Improving a minibinder against a Bola-like protein

The target is a Bola-like protein: MSARTDAEAEQNQITSGVTPDTLTSSLKEKLEATHVEIMDLSGGCGQMYEAIIVSPQFAKKTTLARHRLVNAALKQEIAAIHAWTPKCHTPEEWEKKKAAS

The starting binder is: SDAAELERLQSDVFQQLTSPKEQQELFDLVDDAEERGLSLAESAVRFGRFVRRHARRLSRRLRRRVRRFVRRARRRANQ

Predicted starting complex, target first:
């Protein structure tokens, strides 16, 4: 009883499980992202994220359609956080941006 | 076209909404309008109402752009 209760308490404290690594893994798996940068804007508290997401699946899509695709893929993860700001690029757009910098 | 302008305004509003819940509300609004086959004017009016509900998240300039667009879309529907 006690050992199980302690494990349940620890599980409840970490149940969201959202980290830069989990977000990156989901984006690579679900959107075929070729490059992902995750920035925790909440000082490491895991509540506010900005993301650069590069995926061939964004080709020929409007900005709104790209955001829809991202939020659909990450529905469970972003429901657990306070703020989410995706920035979506195709591989071609991203290569052009890197060359200009 | 007015449909392309509506989508552009919706995209600009999305960029200023950082809350995933509010972002989903915007997507639900767009999806419901499409599912119901609403006219551009009807969709614009509902979008304007959404923008007013979330005004504290949105810049004054963007809210003014939306308001102007909604008025124009309604006038064209009445012609």
């Amino acid at each position: 009883m006690s050992a199980r209760t302690d494990a349940e308490a620890e599980q409840n404290q970490i149940t969201s499980g959202v980290t830069p690594d989990t977000l990156t893994s989901s984006l690579k798996e679900k959107l075929e992202a070729t490059h992902v940068e995750i920035m925790d804007l909440s000082g490491g508290c895991g509540q506010m994220y900005e993301a650069i997401i590069v995926s061939p699946q964004f080709a020929k899509k409007t900005t709104l359609a790209r955001h829809r695709l991202v939020n659909a893929a990450l529905k469970q993860e972003i429901a657990a956080i306070h703020a989410w700001t995706p920035k979506c690029h195709t591989p071609e757009e991203w290569e052009k941006k890197k060359a200009a910098s | 076209s007015d449909a392309a302008e509506l989508e552009r305004l919706q995209s600009d509003v999305f960029q200023q909404l950082t809350s995933p819940k509010e972002q989903q509300e915007l997507f639900d609004l767009v999806d419901d309008a499409e599912e119901r086959g609403l006219s551009l004017a009807e969709s614009a009016v509902r979008f304007g109402r959404f923008v007013r509900r979330h005004a504290r998240r949105l810049s004054r300039r963007l809210r003014r752009r939306v308001r102007r667009f909604v008025r124009r879309a309604r006038r064209r529907a009445n012609q």

All structures and binding outcomes here are computed predictions, with no experiment behind them.

1. Phe14 to Met and Phe27 to Gln on the binder bring predicted binding down from the starting design. Met14 keeps the target's Leu64 and His67 but loses Pro86. Phe27 lay against the target's Leu64, His67, Arg68 and Asn71, whereas Gln27 reaches only Arg68. New contacts elsewhere apparently cannot replace the lost packing, though neither edit can be blamed separately. The starting design remains the current lead.

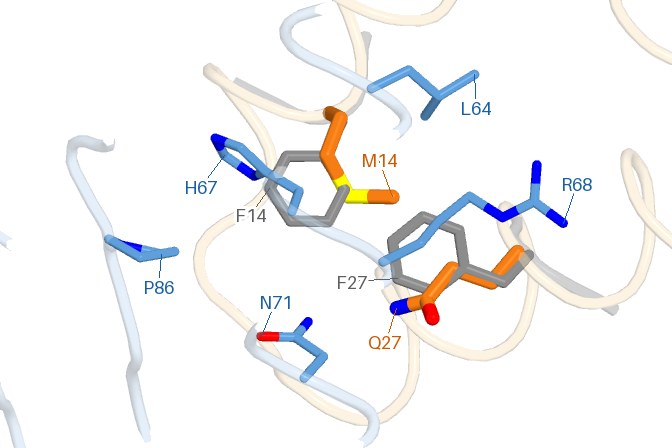
Phe14 to Met and Phe27 to Gln, with old side chains gray, new ones orange, and target Leu64, His67, Arg68, Asn71 and Pro86 blue. Dashes in these pictures mark polar contacts in a single prediction; the text follows the consensus of the predictions, so the two can differ.

2. This mutant combines Pro20 to Leu with Gln23 to Lys, and the computed verdict is strongly destabilizing for binding. Pro20 rested on the target's Ile78 and Ala83, while Gln23 hydrogen-bonded to its Asn71 and Trp84 backbone. The mutant cannot be placed reliably, so its contacts are unknown.

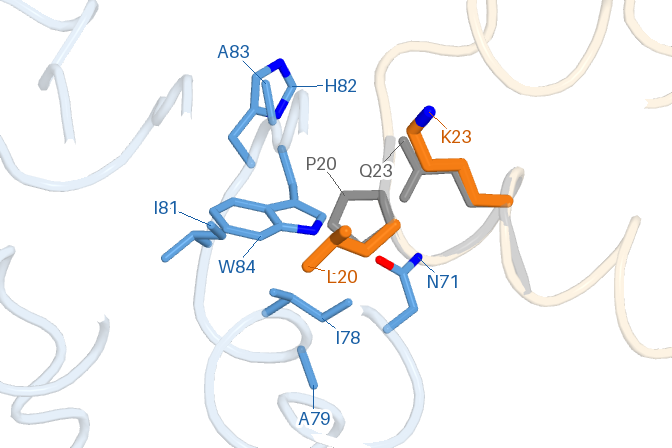
Pro20 to Leu and Gln23 to Lys, overlaid on the earlier pose, near target Asn71, Ile78, Ala83 and Trp84.

3. When you change the binder's Glu7 to Phe, predicted affinity falls. Glu7, on the first helix, touched and hydrogen-bonded to the target's loop residue Thr62. A phenyl ring cannot make that bond and finds no lasting contact.

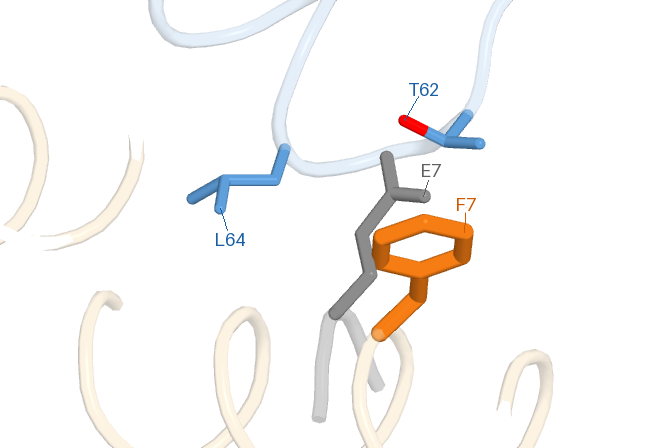
Glu7 to Phe near target Thr62 and Leu64.

4. Gln15 to Met on the binder moves predicted binding up against the current lead. Glutamine only grazed the target's Thr63 and His67, but methionine settles against His67, probably because a flexible, nonpolar chain suits the ring. The binder's Phe14 also shifts from target Leu64 to Asn71, while its Gln10 picks up Leu64. Met15 is carried forward.

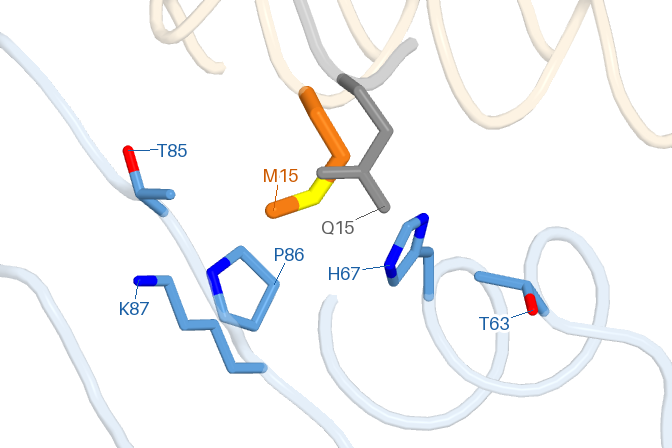
Gln15 to Met near target Thr63, His67 and Pro86.

5. The edit here is Met15 to Asn, which is predicted to destabilize binding severely. The shorter, polar side chain merely brushes the target's Thr63 and His67, and binder Phe14 loses target Asn71. With both amides trailing methionine, nonpolar contact seems to matter here.

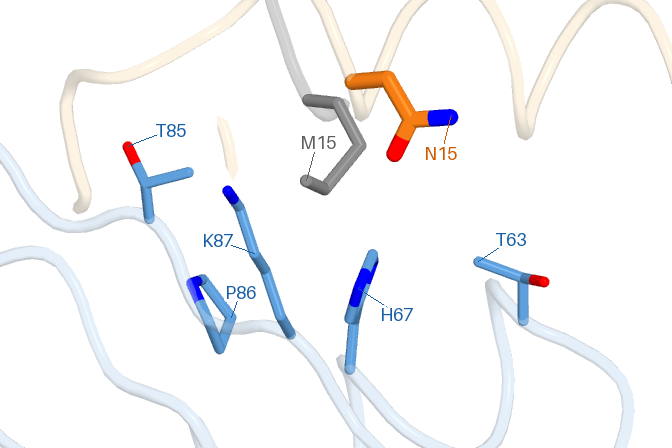
Met15 to Asn near target Thr63, His67 and Pro86.

6. When you change the binder's Gln23 to Asn, modelled affinity holds. One methylene shorter, asparagine gives up the hydrogen bonds to the target's Asn71 and Trp84 backbone. A new salt bridge from binder Glu34 to target Arg68 may compensate. The current lead keeps Gln23.

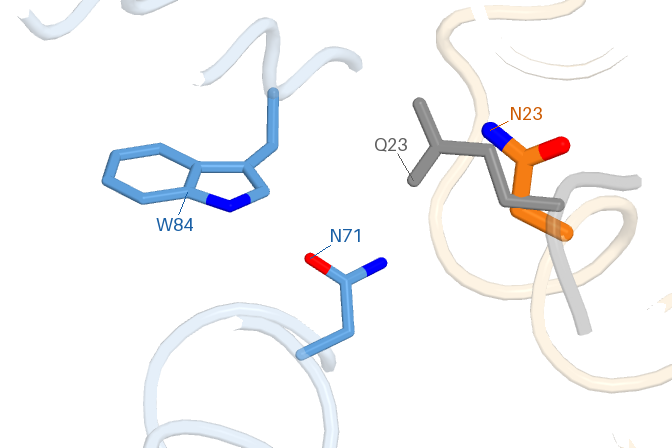
Gln23 to Asn near target Asn71 and Trp84.

7. Glu7 to Gln on the binder lowers predicted binding relative to the current lead. Though similar in size, glutamine loses the hydrogen bond to the target's Thr62 and hardly meets it. The charged carboxylate is probably the better partner for this threonine.

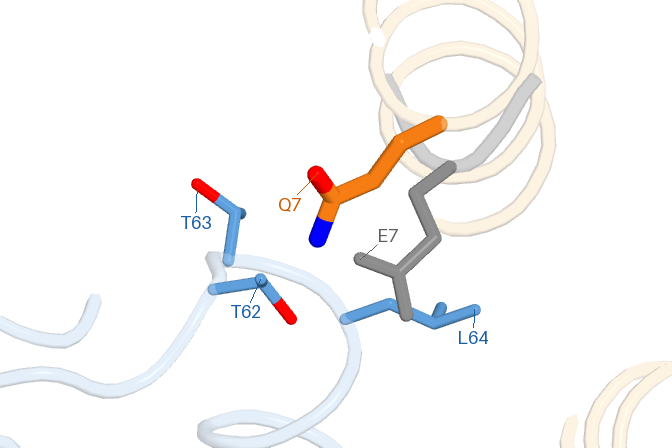
Glu7 to Gln near target Thr62, Thr63 and Leu64.

8. For the Pro20 to His mutant, the computed verdict is a large loss of binding. Proline sat against the target's Ile78, and no dependable pose emerges with histidine. Proline's compact, rigid ring may both fit this spot and help start the binder's second helix.

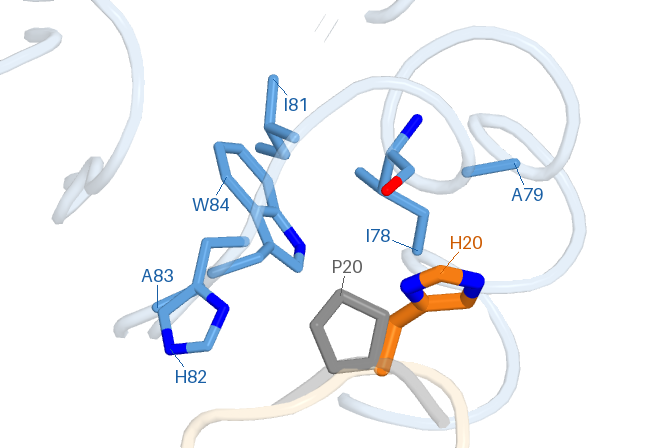
Pro20 to His near target Ile78, Ala83 and Trp84.

9. When you change the binder's Phe14 to Val, predicted affinity rises. Phenylalanine touched the target's His67, Asn71 and Pro86, whereas valine lies against Leu64 and His67. Binder Gln23 also gains a hydrogen bond to His67, suggesting that a smaller hydrophobic group lets its neighbors seat better. Val14 joins the current lead.

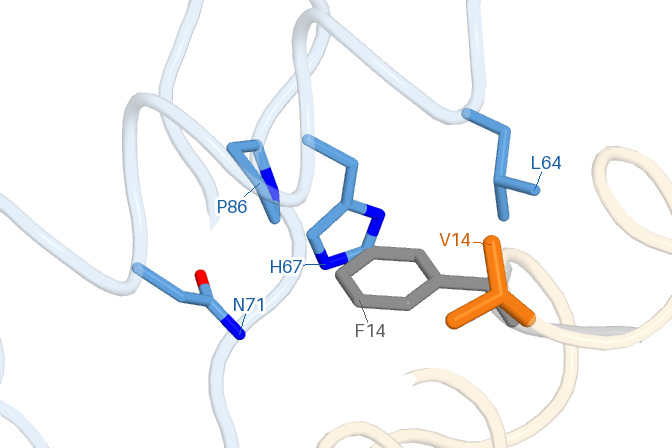
Phe14 to Val near target Leu64, His67, Asn71 and Pro86.

10. Phe27 to Glu on the binder takes predicted binding below the current lead. Glutamate still touches the target's Arg68 and hydrogen-bonds to Asn71, but leaves Leu64 and His67, and binder Gln23 loses its bond to His67. Despite gains elsewhere, this face of the target helix appears to prefer a broad aromatic ring.

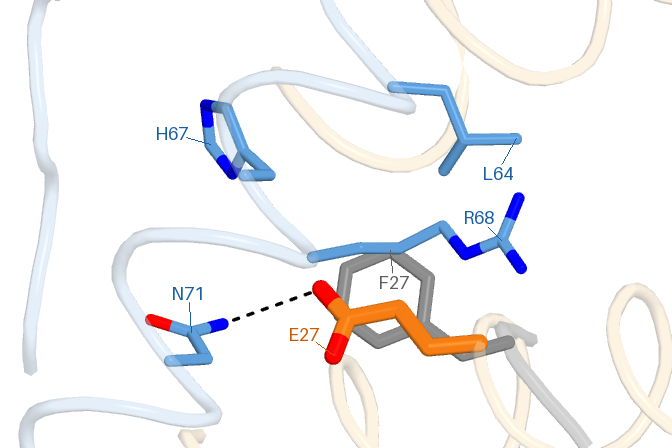
Phe27 to Glu near target Leu64, His67, Arg68 and Asn71.

11. This mutant pairs Ser11 to Asp with Thr18 to Lys, and the computed verdict is stabilizing for binding. Serine simply rested on the target's Thr63; aspartate adds hydrogen bonds to the backbone of Thr63 and Leu64. These begin a helix, where free backbone NH groups typically welcome a negative charge. Lys18 retains threonine's backbone-to-backbone bond with target Trp84. Elsewhere, binder Leu26 replaces Gln10 against target Leu64, binder Met15 gains Thr63, and binder Glu7 releases Thr62. The edits are not tested separately, and both are carried forward.

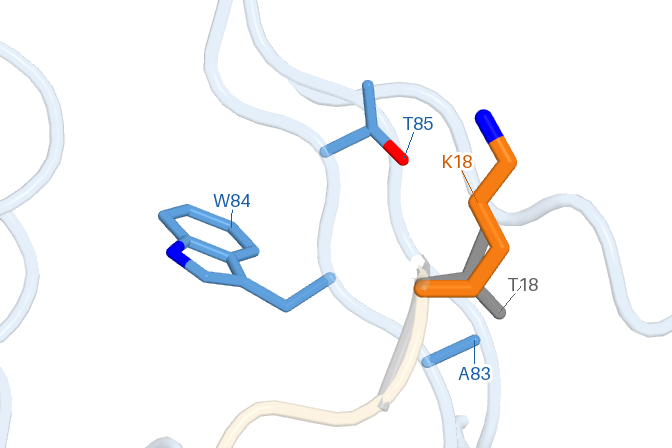
Thr18 to Lys near target Ala83, Trp84 and Thr85.

12. When you put Pro20 to Leu and Phe27 to Gln into the binder, predicted affinity falls sharply. Pro20 contacted the target's Ile78 and Trp84, and Phe27 covered its Leu64, His67, Arg68 and Asn71. Disturbing both patches may be why no trustworthy pose results.

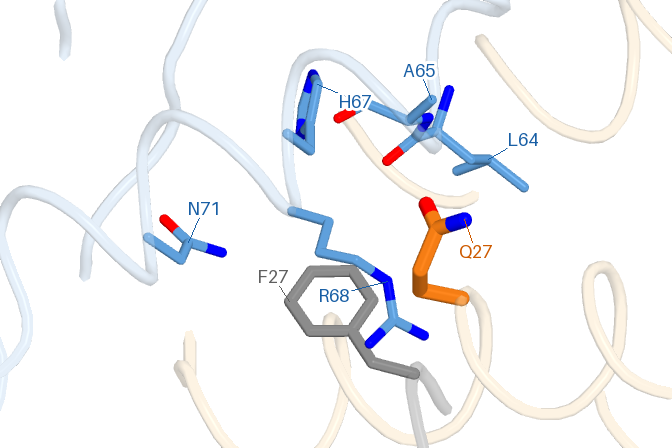
Phe27 to Gln near target Leu64, His67, Arg68 and Asn71.

13. Ser19 to Met on the binder leaves predicted binding level with the current lead. This loop serine scarcely reached the target's His82. Methionine does lie against it, but the added contact brings no clear benefit, and Ser19 stays.

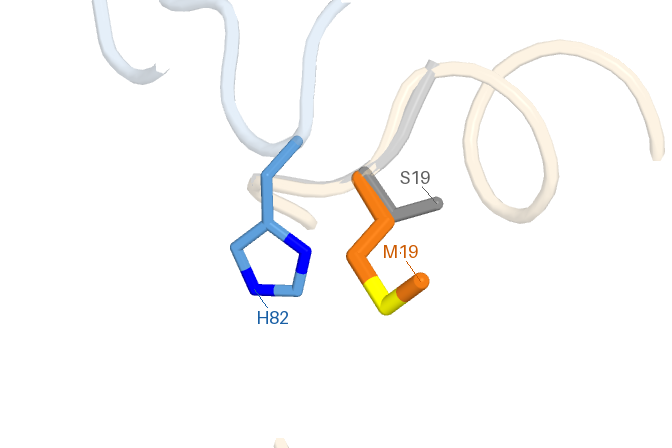
Ser19 to Met near target His82.

14. The edit here is Val14 to Lys, which is predicted to be strongly destabilizing for binding. Valine nestled against the target's Leu64 and His67, and the mutant has no reliable placement. Burying a charge at this largely nonpolar contact is the likely cost.

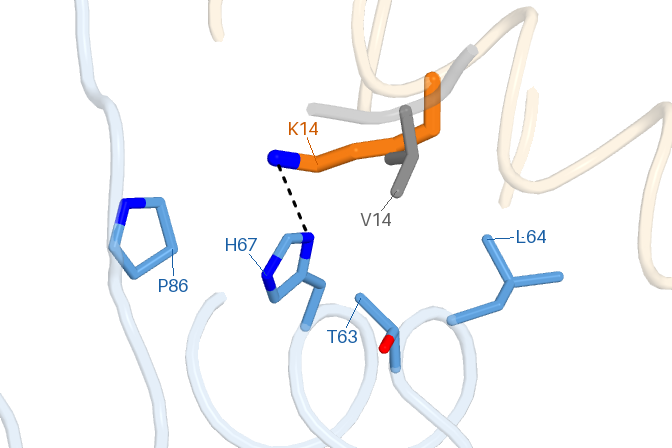
Val14 to Lys near target Thr63, Leu64, His67 and Pro86.

15. When you change the binder's Glu7 to Lys, modelled affinity holds. By now Glu7 only skims the target's Thr62, and lysine makes no stable contact. The earlier edits here removed a hydrogen bond that the current lead already lacks, which may explain why even charge reversal is tolerated. Glu7 stays.

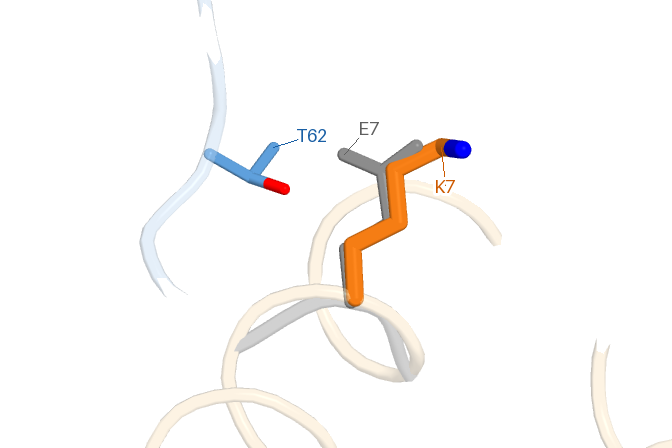
Glu7 to Lys near target Thr62.

16. Gln23 to His and Asp31 to Trp on the binder send predicted binding far below the current lead. Gln23 hydrogen-bonded to the target's His67, Asn71 and Trp84 backbone, and Asp31 formed a salt bridge with its Arg68. Tryptophan cannot supply that charge, but the mutant's pose is uncertain and either edit could be responsible.

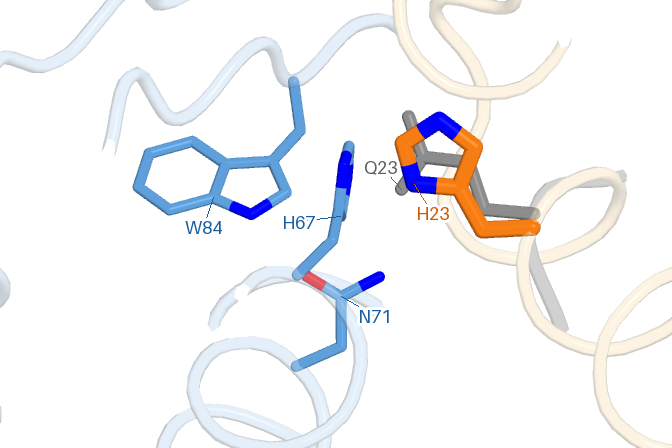
Gln23 to His, overlaid on the earlier pose, near target His67, Asn71 and Trp84.

17. For the Asp11 to Asn mutant, the computed verdict is severely destabilizing for binding. Asparagine keeps the hydrogen bond to the target's Leu64 backbone but loses the one to Thr63. Binder Leu26 leaves Leu64 and binder Phe27 loses a backbone hydrogen bond to target Arg68, although binder Glu7 regains Thr62. Since the shape hardly changes, the charge probably matters.

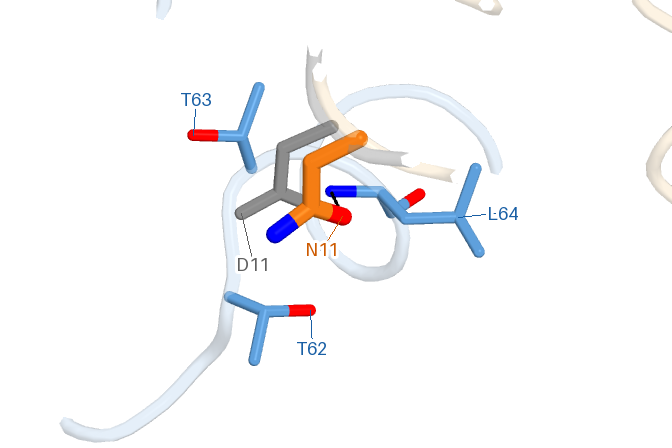
Asp11 to Asn near target Thr62, Thr63 and Leu64.

The best design is mutant 11, predicted to bind far better than the start and modelled with a confident interface. It carries Ser11 to Asp, Phe14 to Val, Gln15 to Met and Thr18 to Lys: SDAAELERLQDDVVMQLKSPKEQQELFDLVDDAEERGLSLAESAVRFGRFVRRHARRLSRRLRRRVRRFVRRARRRANQ

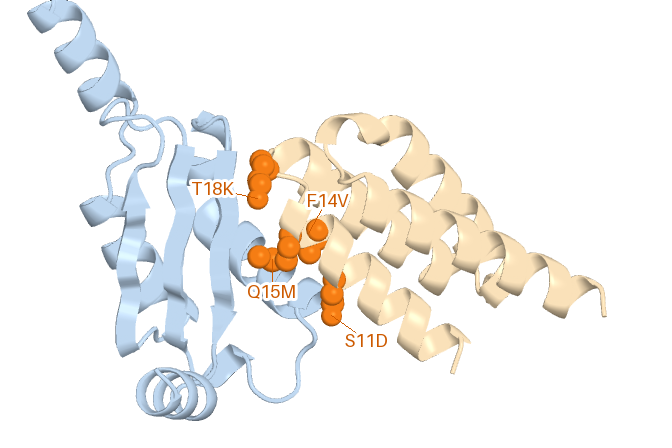
The final complex, with the target pale blue, the binder pale orange, and side chains that differ from the start as orange spheres.

Against this target, the predictions favor nonpolar cover for the helix bearing Thr63, Leu64 and His67. On the binder, that means a compact valine at 14, methionine at 15 and an aromatic ring at 27, supported by Leu26 and Val30. Acidic residues flank this patch: binder Asp11 meets the backbone at the start of the target helix, and Asp31, never edited alone, pairs with target Arg68.

Beside the helix, the predictions favor proline at binder position 20, against target Ile78 and Trp84. Binder residue 18 bonds to Trp84 through its backbone, with no side-chain preference established. Binder Gln23 links the target's helix and strand, though asparagine does about as well. Position 19 tolerates methionine, and position 7 tolerates lysine once its bond to target Thr62 is gone. The binder changes to avoid, by these predictions, are neutralizing Asp11, placing a positive charge at 14, putting polar side chains at 15 or 27, and replacing Pro20 with something bulkier.